# Fitting a minibinder to an OmpR/PhoB-type domain

The starting design was a 65-residue minibinder that laid two helices against an OmpR/PhoB-type domain-containing protein from Alteromonadales. All structures and effects on binding described here are a prediction model's presumably reasonable guesses, and none was measured.

Target sequence: MYKIGDYIFNTKLAQIECPMGKCYELTSTPFALLTFLVENNDRLVNKRELILKVWKHEVSDSSINKMISELRSIFGDTAKDSRYIATRRKLGYRLVADVHPIEEHISHESPPLKSIINCSS

Starting design: SFENLSERQLRRILRRLPIIMKRMAKRGSPRDNRMFERLRPIYHEVRRTLDRKKRRRRASGGPNQ

A model of the two together, with the target as the first chain:
């Protein structure tokens, strides 16, 4: 699991939890994209890398832009005043928020089955 | 817009608004969920406004508030 700024990215459940406790479920492509950005948050990643590593088949630039926009919407981010995902024209994207791995090692301590309901939005 | 508010006022909103929103998320009724999603962009706009003010203050070299 990762803390990304004020958000929690749960890689086991493919979910993002906002600071207010509401969870947003990620489908496969936005999940893979965010995972790749987290794993490479020390550098810009270009669109060719995203095609090869995230999509693994050819997609349009607009498909990439749409997916970045979806992640930004979840974080309440904007391209012009980015707190989470920066775009550098012609160079690529970077996750610019503070990223920390966190241990969700809980022996049935924290997420009882009922609390998962709030995360299944 | 929230540009007319001070940094202190914006920080106060950012402390209080999430408490209300956390209660809405926990209750989870259809009305609570609708209200939560209406407040969400307001929260983010307040956060962005505070960040812009902090950047302008640091660029001018001035102290906090």
């Amino acid at each position: 699991m990762y803390k990304i700024g004020d958000y929690i990215f749960n890689t086991k459940l493919a979910q993002i939890e906002c600071p207010m406790g509401k969870c947003y479920e990620l489908t496969s492509t936005p999940f893979a994209l965010l995972t790749f950005l987290v794993e490479n948050n020390d550098r810009l990643v270009n669109k060719r890398e995203l095609i090869l590593k995230v999509w693994k088949h050819e997609v349009s630039d607009s498909s990439i832009n749409k997916m970045i926009s979806e992640l930004r919407s979840i974080f309440g981010d904007t391209a012009k005043d980015s707190r989470y995902i920066a775009t550098r024209r012609k160079l690529g994207y970077r996750l610019v928020a503070d990223v920390h791995p966190i241990e969700e090692h809980i022996s049935h301590e924290s997420p009882p089955l009922k609390s998962i309901i709030n995360c299944s939005s | 817009s929230f540009e007319n508010l001070s940094e202190r006022q914006l920080r106060r909103i950012l402390r209080r608004l999430p408490i209300i929103m956390k209660r809405m998320a926990k209750r989870g009724s259809p009305r609570d969920n609708r209200m939560f999603e209406r407040l969400r962009p307001i929260y983010h706009e307040v956060r962005r406004t505070l960040d812009r003010k902090k950047r302008r203050r640091r660029a001018s070299g001035g102290p906090n508030q």

The binder surrounded M20, a methionine in a target loop, with P18, M21 and K22 from helix 1 and F36 and Y43 from helix 2. Nearby, its E37 and R40 met the target strand carrying K22 and Y24. The rest of helix 2 ran along target loop residues G76, T78, D81 and R83. A script chose the substitutions, and each step was made on the best design so far, the incumbent, and compared with it.

## Around the target's M20

Step 1 was F36R+Y43F, on helix 2. Both original rings lay against target M20, and F36 also touched target K22. The variant ranked far lower and had no reliable pose. Arginine may have been a poor neighbour for a greasy methionine and a positive lysine, though the two substitutions were not separated.

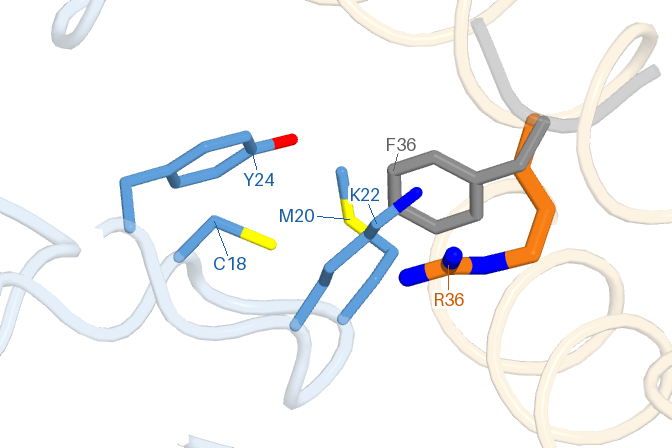
F36R laid onto the earlier pose, with the old side chain gray, the new one orange and target residues, including M20 and K22, blue. Each close-up shows one of several predicted models, with close polar atoms joined by dashes; the text follows the consensus of the predictions, so the two can differ.

In step 2, P18W+K22L replaced two helix 1 residues that rested on target M20. Predicted affinity was much lower, and the binder's placement became uncertain. Tryptophan might have crowded the loop, or leucine might have lacked the reach and polar tip of lysine.

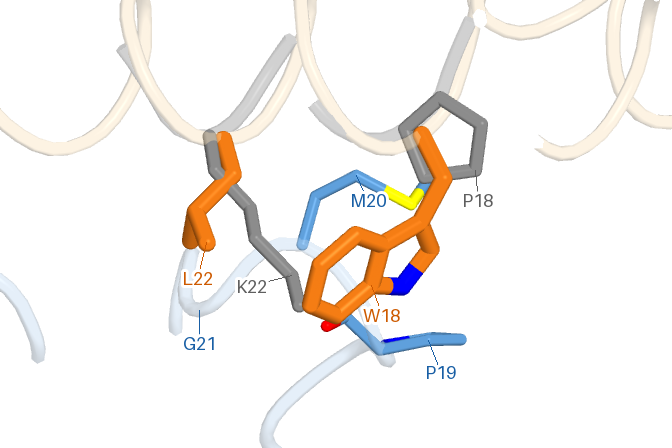
P18W+K22L laid onto the earlier pose beside target P19, M20 and G21.

Step 3, M21A+F36D, changed one of target M20's neighbours on each helix, with F36 also bordering target K22. It came out far behind in the prediction, without a settled pose. Both replacements were smaller and one was charged, so the methionine probably lost much of its nonpolar cover.

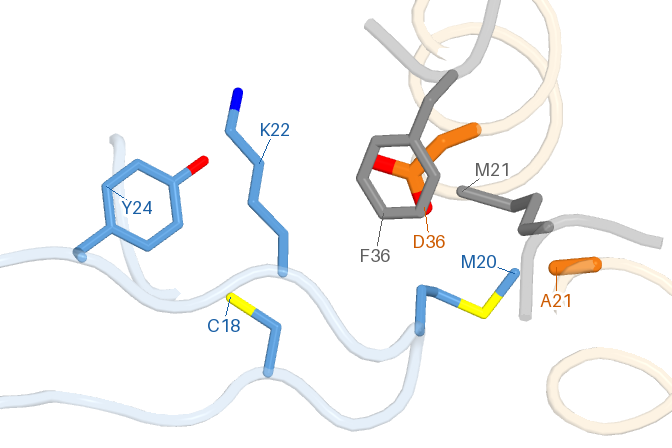
M21A+F36D near target C18, M20, K22 and Y24.

## The polar face of helix 2

H44E+R47F made up step 4. Binder H44 sat on target G76, while R47 lay against target R83 despite their shared positive charge. The pair was predicted to be harmful. With no dependable pose, it was unclear whether easing that repulsion had brought any benefit to set against the changed packing.

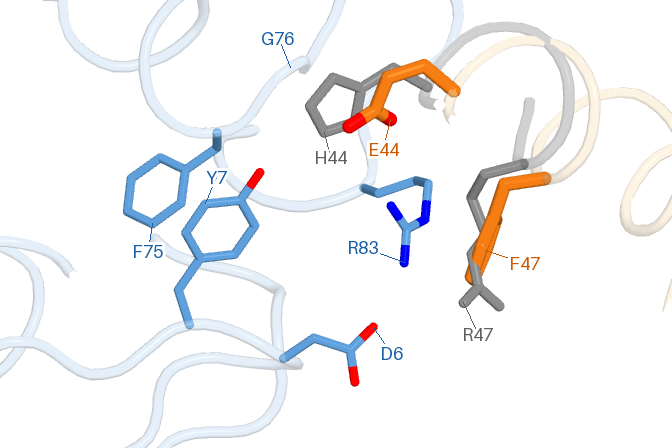
H44E+R47F with target Y7, F75, G76 and R83.

Step 5 tried N33E+E37H. Binder N33 only grazed target K22, whereas E37 formed a salt bridge with it and a hydrogen bond to target Y24. This design ranked far below the incumbent and could not be placed with confidence. Moving the negative charge one helical turn may have left it poorly aimed at the lysine.

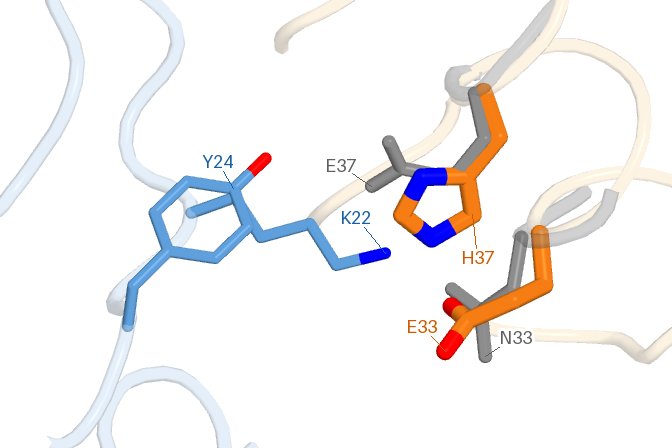
N33E+E37H laid onto the earlier pose next to target K22 and Y24.

## Both helices at the M20 loop

Step 6, K22R+Y43F, made conservative changes to two binder residues touching target M20. It came out ahead in the prediction and became the incumbent. Both new side chains stayed on M20, and binder A25 gained a contact with target K22. Arginine kept a long, positive side chain and phenylalanine kept the ring without its hydroxyl, so either could have refined the fit. The result also made F36R the likelier culprit in step 1.

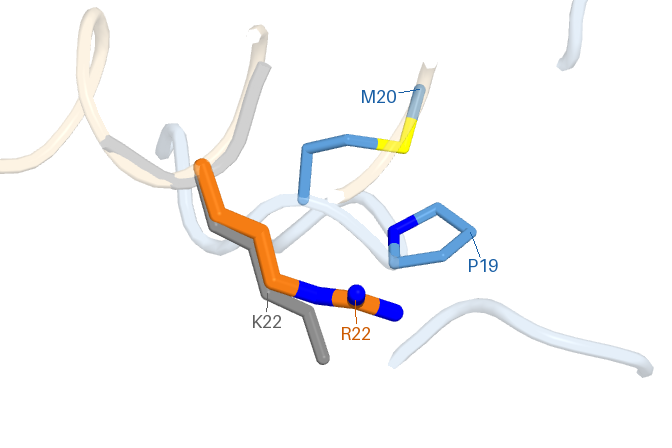
The binder's K22R substitution beside target P19 and M20.

In step 7, P18I+M21I put isoleucine at two helix 1 positions that contacted target M20. The combination was predicted to be very damaging, and no convincing pose emerged. Being hydrophobic was apparently not enough. Isoleucine branches close to the backbone and may have had the wrong shape at one or both sites.

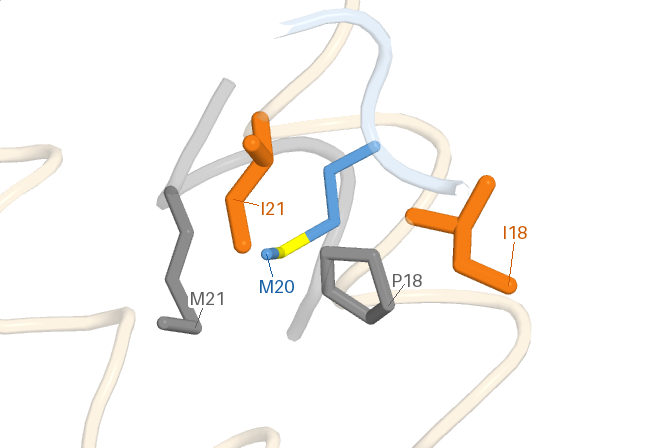
P18I+M21I around target M20.

## From the Y24 strand to D81 and R83

Step 8 introduced N33D+E37Y, where N33 brushed target K22 and E37 bonded to target K22 and Y24. Predicted affinity fell sharply, and the pose was unresolved. As in step 5, an acid at position 33 seemed unable to stand in for the one at 37, although the bulk of tyrosine could also have mattered.

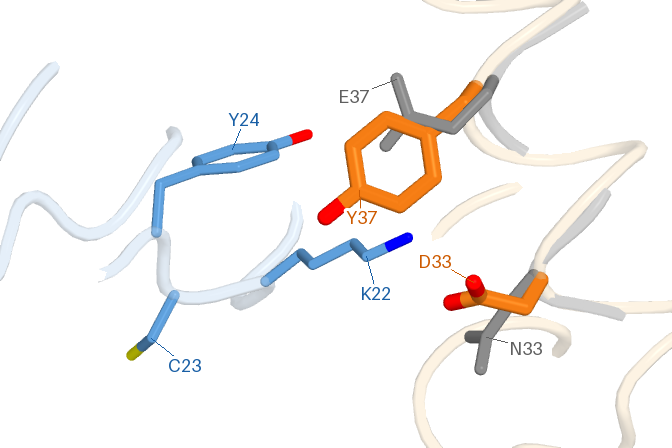
N33D+E37Y laid onto the earlier pose along target K22, C23 and Y24.

E37M+D51R, in step 9, replaced two binder acids that formed salt bridges, E37 with target K22 and D51 with target R83. The variant ranked much lower, with no trustworthy placement. An already basic binder had become more positive opposite two positive target residues, which made repulsion a plausible cause.

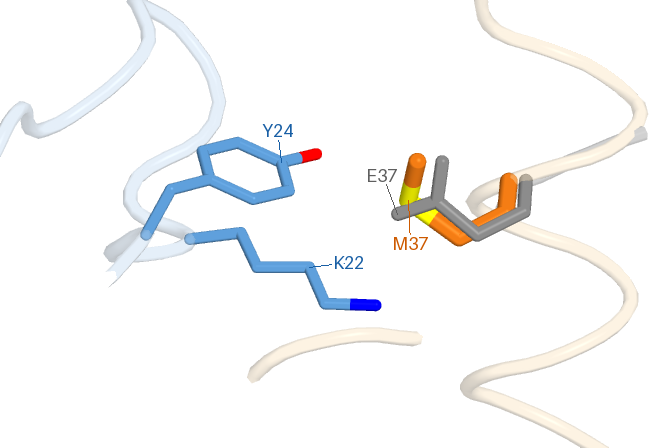
E37M laid onto the earlier pose facing target K22 and Y24.

Step 10 was E37I+R40V. Binder E37 engaged target K22 and Y24, while R40 touched target Y24 and I74 and hydrogen-bonded to Y24 and the backbone of S73 and I74. The design fell far behind in the prediction and lacked a clear pose. Neither new side chain could form hydrogen bonds, and both suit helices less well, which may explain the loss.

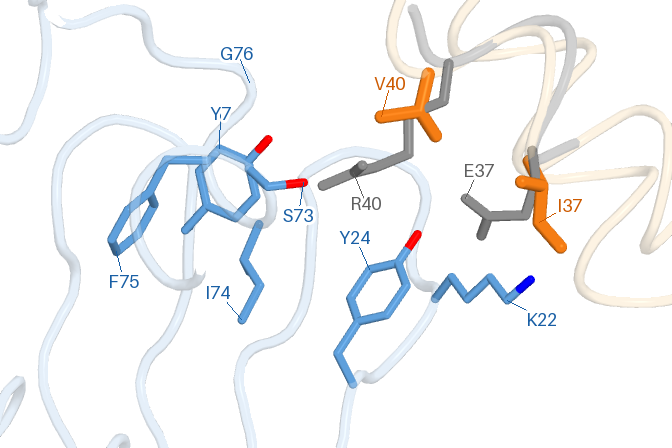
E37I+R40V laid onto the earlier pose near target K22, Y24, S73 and I74.

In step 11, F36D+R47E changed the ring lying on target M20 and K22 and the arginine beside target R83. It was predicted to be very harmful, leaving the binder's position in doubt. Glutamate could in principle have attracted R83, but any such gain was probably outweighed by losing F36, a loss shared with steps 1 and 3.

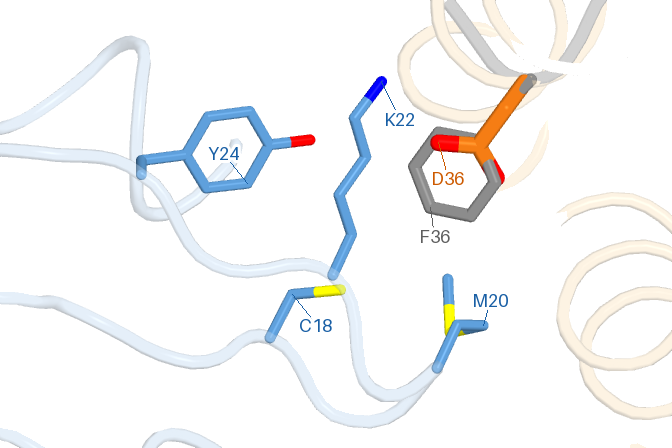
F36D laid onto the earlier pose by target M20 and K22.

Step 12 made the single substitution R48Y. The arginine had hydrogen-bonded to the backbone of target G76 and leaned on target T78. Predicted affinity was lower. Tyrosine settled against target D81 and R83 instead, and binder R47's charge no longer sat close to R83. That relief apparently did not repay the lost contacts with G76 and T78.

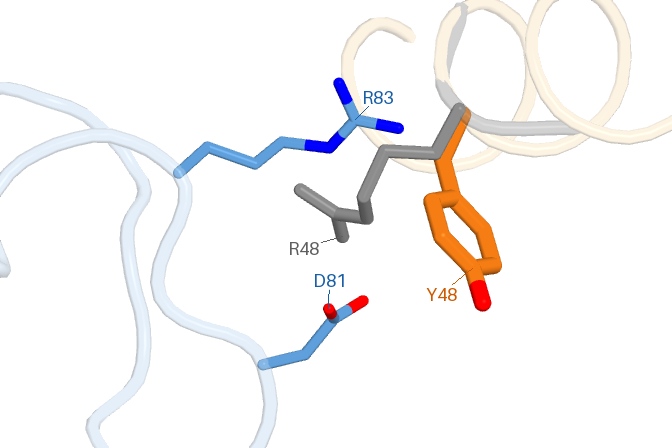
R48Y beside target D81 and R83, with the old binder laid onto the new pose.

R40E, in step 13, reversed the charge of the residue that linked target Y24 to the backbone of target S73 and I74. It was predicted to be tolerated, ranking about level, and the incumbent stayed. E40 kept a hydrogen bond to Y24 but none to the backbone, and binder E37 lost its own bond to Y24. This suggested that the arginine's backbone contacts were dispensable.

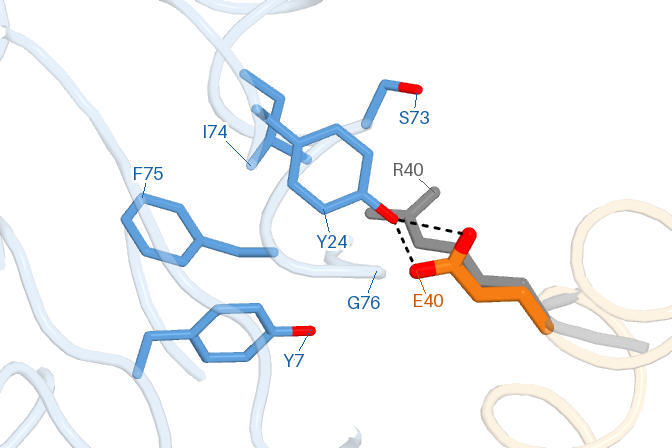
R40E with target Y24, S73 and I74.

Step 14 combined R22A+R55E. Binder R22 lay on target M20, and R55 formed a salt bridge with target D81. The variant came out behind in the prediction. A22 scarcely reached M20, and E55, now carrying the same charge as D81, held no lasting contact. Either loss could account for the result.

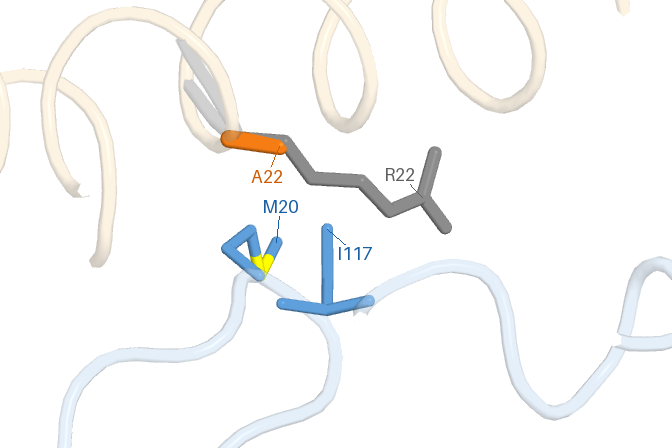
R22A near target M20 and I117, with the old binder laid onto the new pose.

## The target's stretch from P19 to Y24

Step 15 was A25V, at the helix 1 alanine that touched target K22. It ranked higher and joined K22R+Y43F in the incumbent. Valine reached target G21 as well as K22, while the salt bridge from binder D51 to target R83 dropped out. The two extra methyl groups probably filled spare room beside the loop.

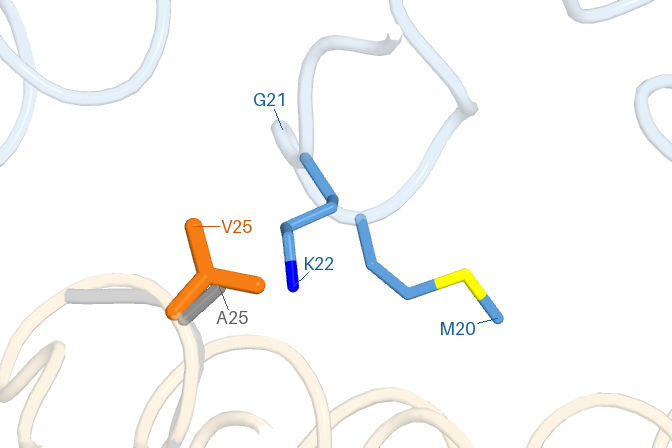
A25V against target M20, G21 and K22, with the old binder laid onto the new pose.

In step 16, K26V+F36E changed a helix 1 lysine with no regular target partner and the ring on target M20 and K22. Predicted affinity was far lower, and no firm pose was found. F36E was the likelier cause, since K26 had no steady contact to lose and every earlier design with a charge at position 36 had fared similarly.

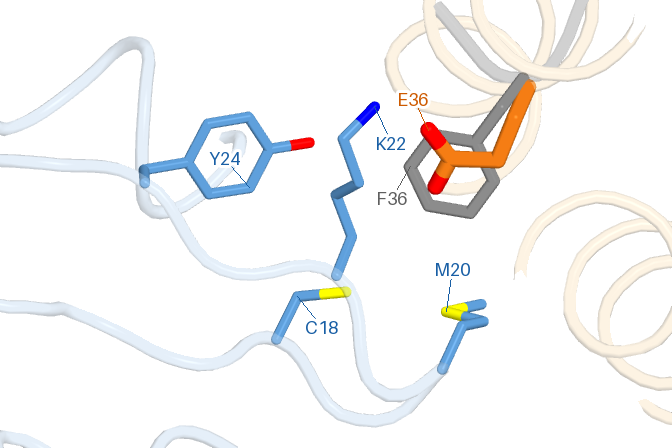
F36E laid onto the earlier pose near target M20, K22 and Y24.

Step 17 tried P18M+R40E. Binder P18 rested on target M20, and R40 bonded to target Y24 and the backbone of S73 and I74. The pair was predicted to be advantageous and was carried forward. M18 covered target P19 as well as M20, and E40 hydrogen-bonded to Y24. Binder E37 lost its bonds to target K22 and Y24, while binder D51 and R52 regained salt bridges to target R83 and D81, respectively. Since R40E alone had been neutral on an earlier incumbent, methionine's flexible reach was the likelier source of the gain, though P18M was never tried alone.

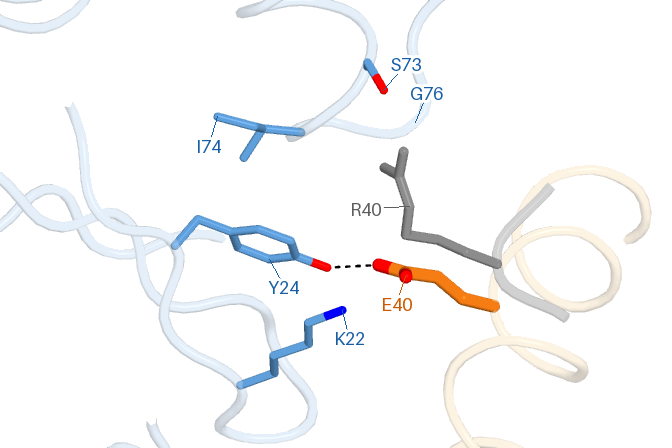
R40E among target K22, Y24, S73 and I74.

V25D+R52Y followed in step 18. By then binder V25 nestled against target M20, G21 and K22, and R52 paired with target D81. The design ranked far lower and gave no credible pose. Burying an acid in the valine's snug site could have been costly, as could giving up the salt bridge.

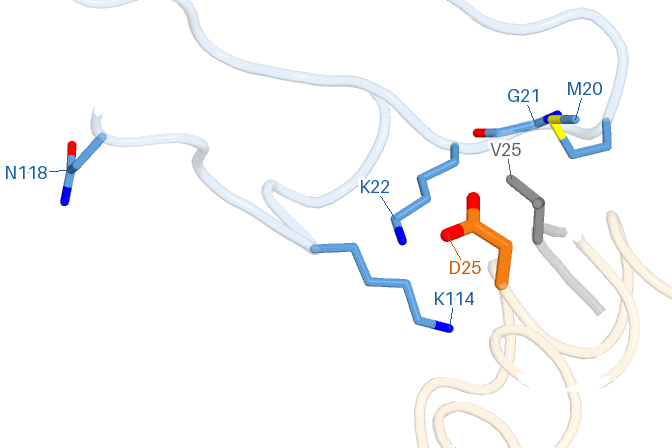
V25D beside target M20, G21 and K22.

Step 19 was R22V+N33D. Binder R22 lay along target M20 and now also hydrogen-bonded to the backbone of target P19, while N33 had no persistent partner. The variant came out far behind in the prediction. The pose shifted, with V22 still on M20 but lacking the hydrogen bond, and D33 found no steady contact. That pointed toward losing arginine's reach and polar tip, although an effect of N33D could not be excluded.

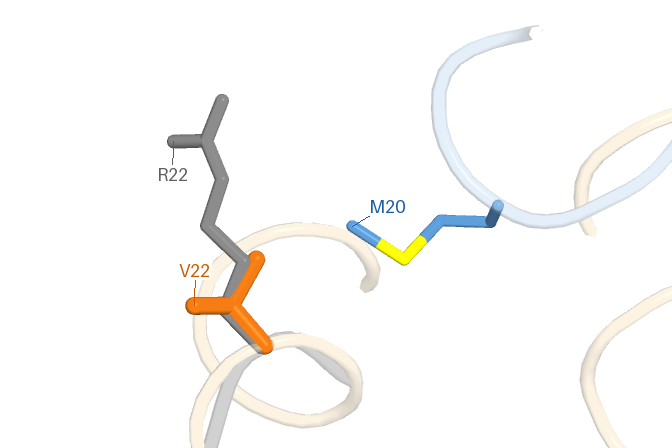
R22V at target M20, with the old binder laid onto the new pose.

## The whole interface

The best design was the incumbent from step 17, carrying P18M+K22R+A25V+R40E+Y43F. It ranked far higher than the start, and its interface was predicted with confidence.

Final design: SFENLSERQLRRILRRLMIIMRRMVKRGSPRDNRMFERLEPIFHEVRRTLDRKKRRRRASGGPNQ

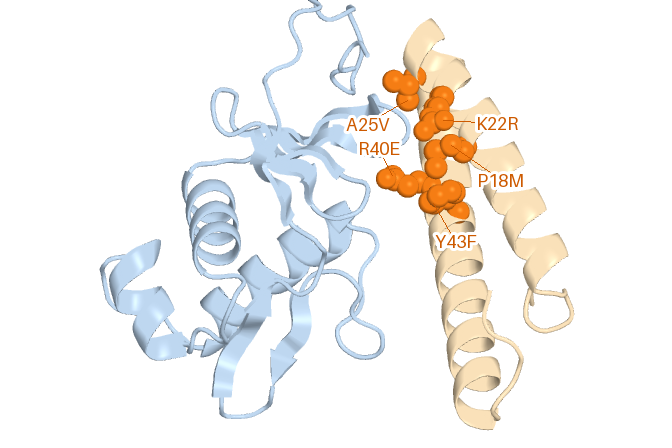
The final complex, with the target pale blue, the binder pale orange and side chains that differ from the start as orange spheres.

The predictions favored a close, mostly nonpolar wrap around the target's M20 loop. On the binder, that meant flexible methionines at 18 and 21, a long arginine at 22 that also reached the target backbone, a compact valine at 25 and phenylalanines at 36 and 43. Only the valine was shown to be helpful on its own in the predictions.

Along the polar face of helix 2, they favored a hydrogen-bonding side chain at 40 for target Y24, with either arginine or glutamate serving, and arginine over tyrosine at 48 for target G76 and T78. The best design also kept H44 on target G76, R47 and the acidic D51 at target R83, and the basic R52 and R55 opposite target D81.

The predictions argued against a charge at binder position 36, an acid at 25, isoleucines together at 18 and 21, and shorter nonpolar residues at 22, though all of these came in paired substitutions. Every pair that replaced binder E37 also ranked far lower, so keeping it looked prudent, even though the best design no longer used its contacts.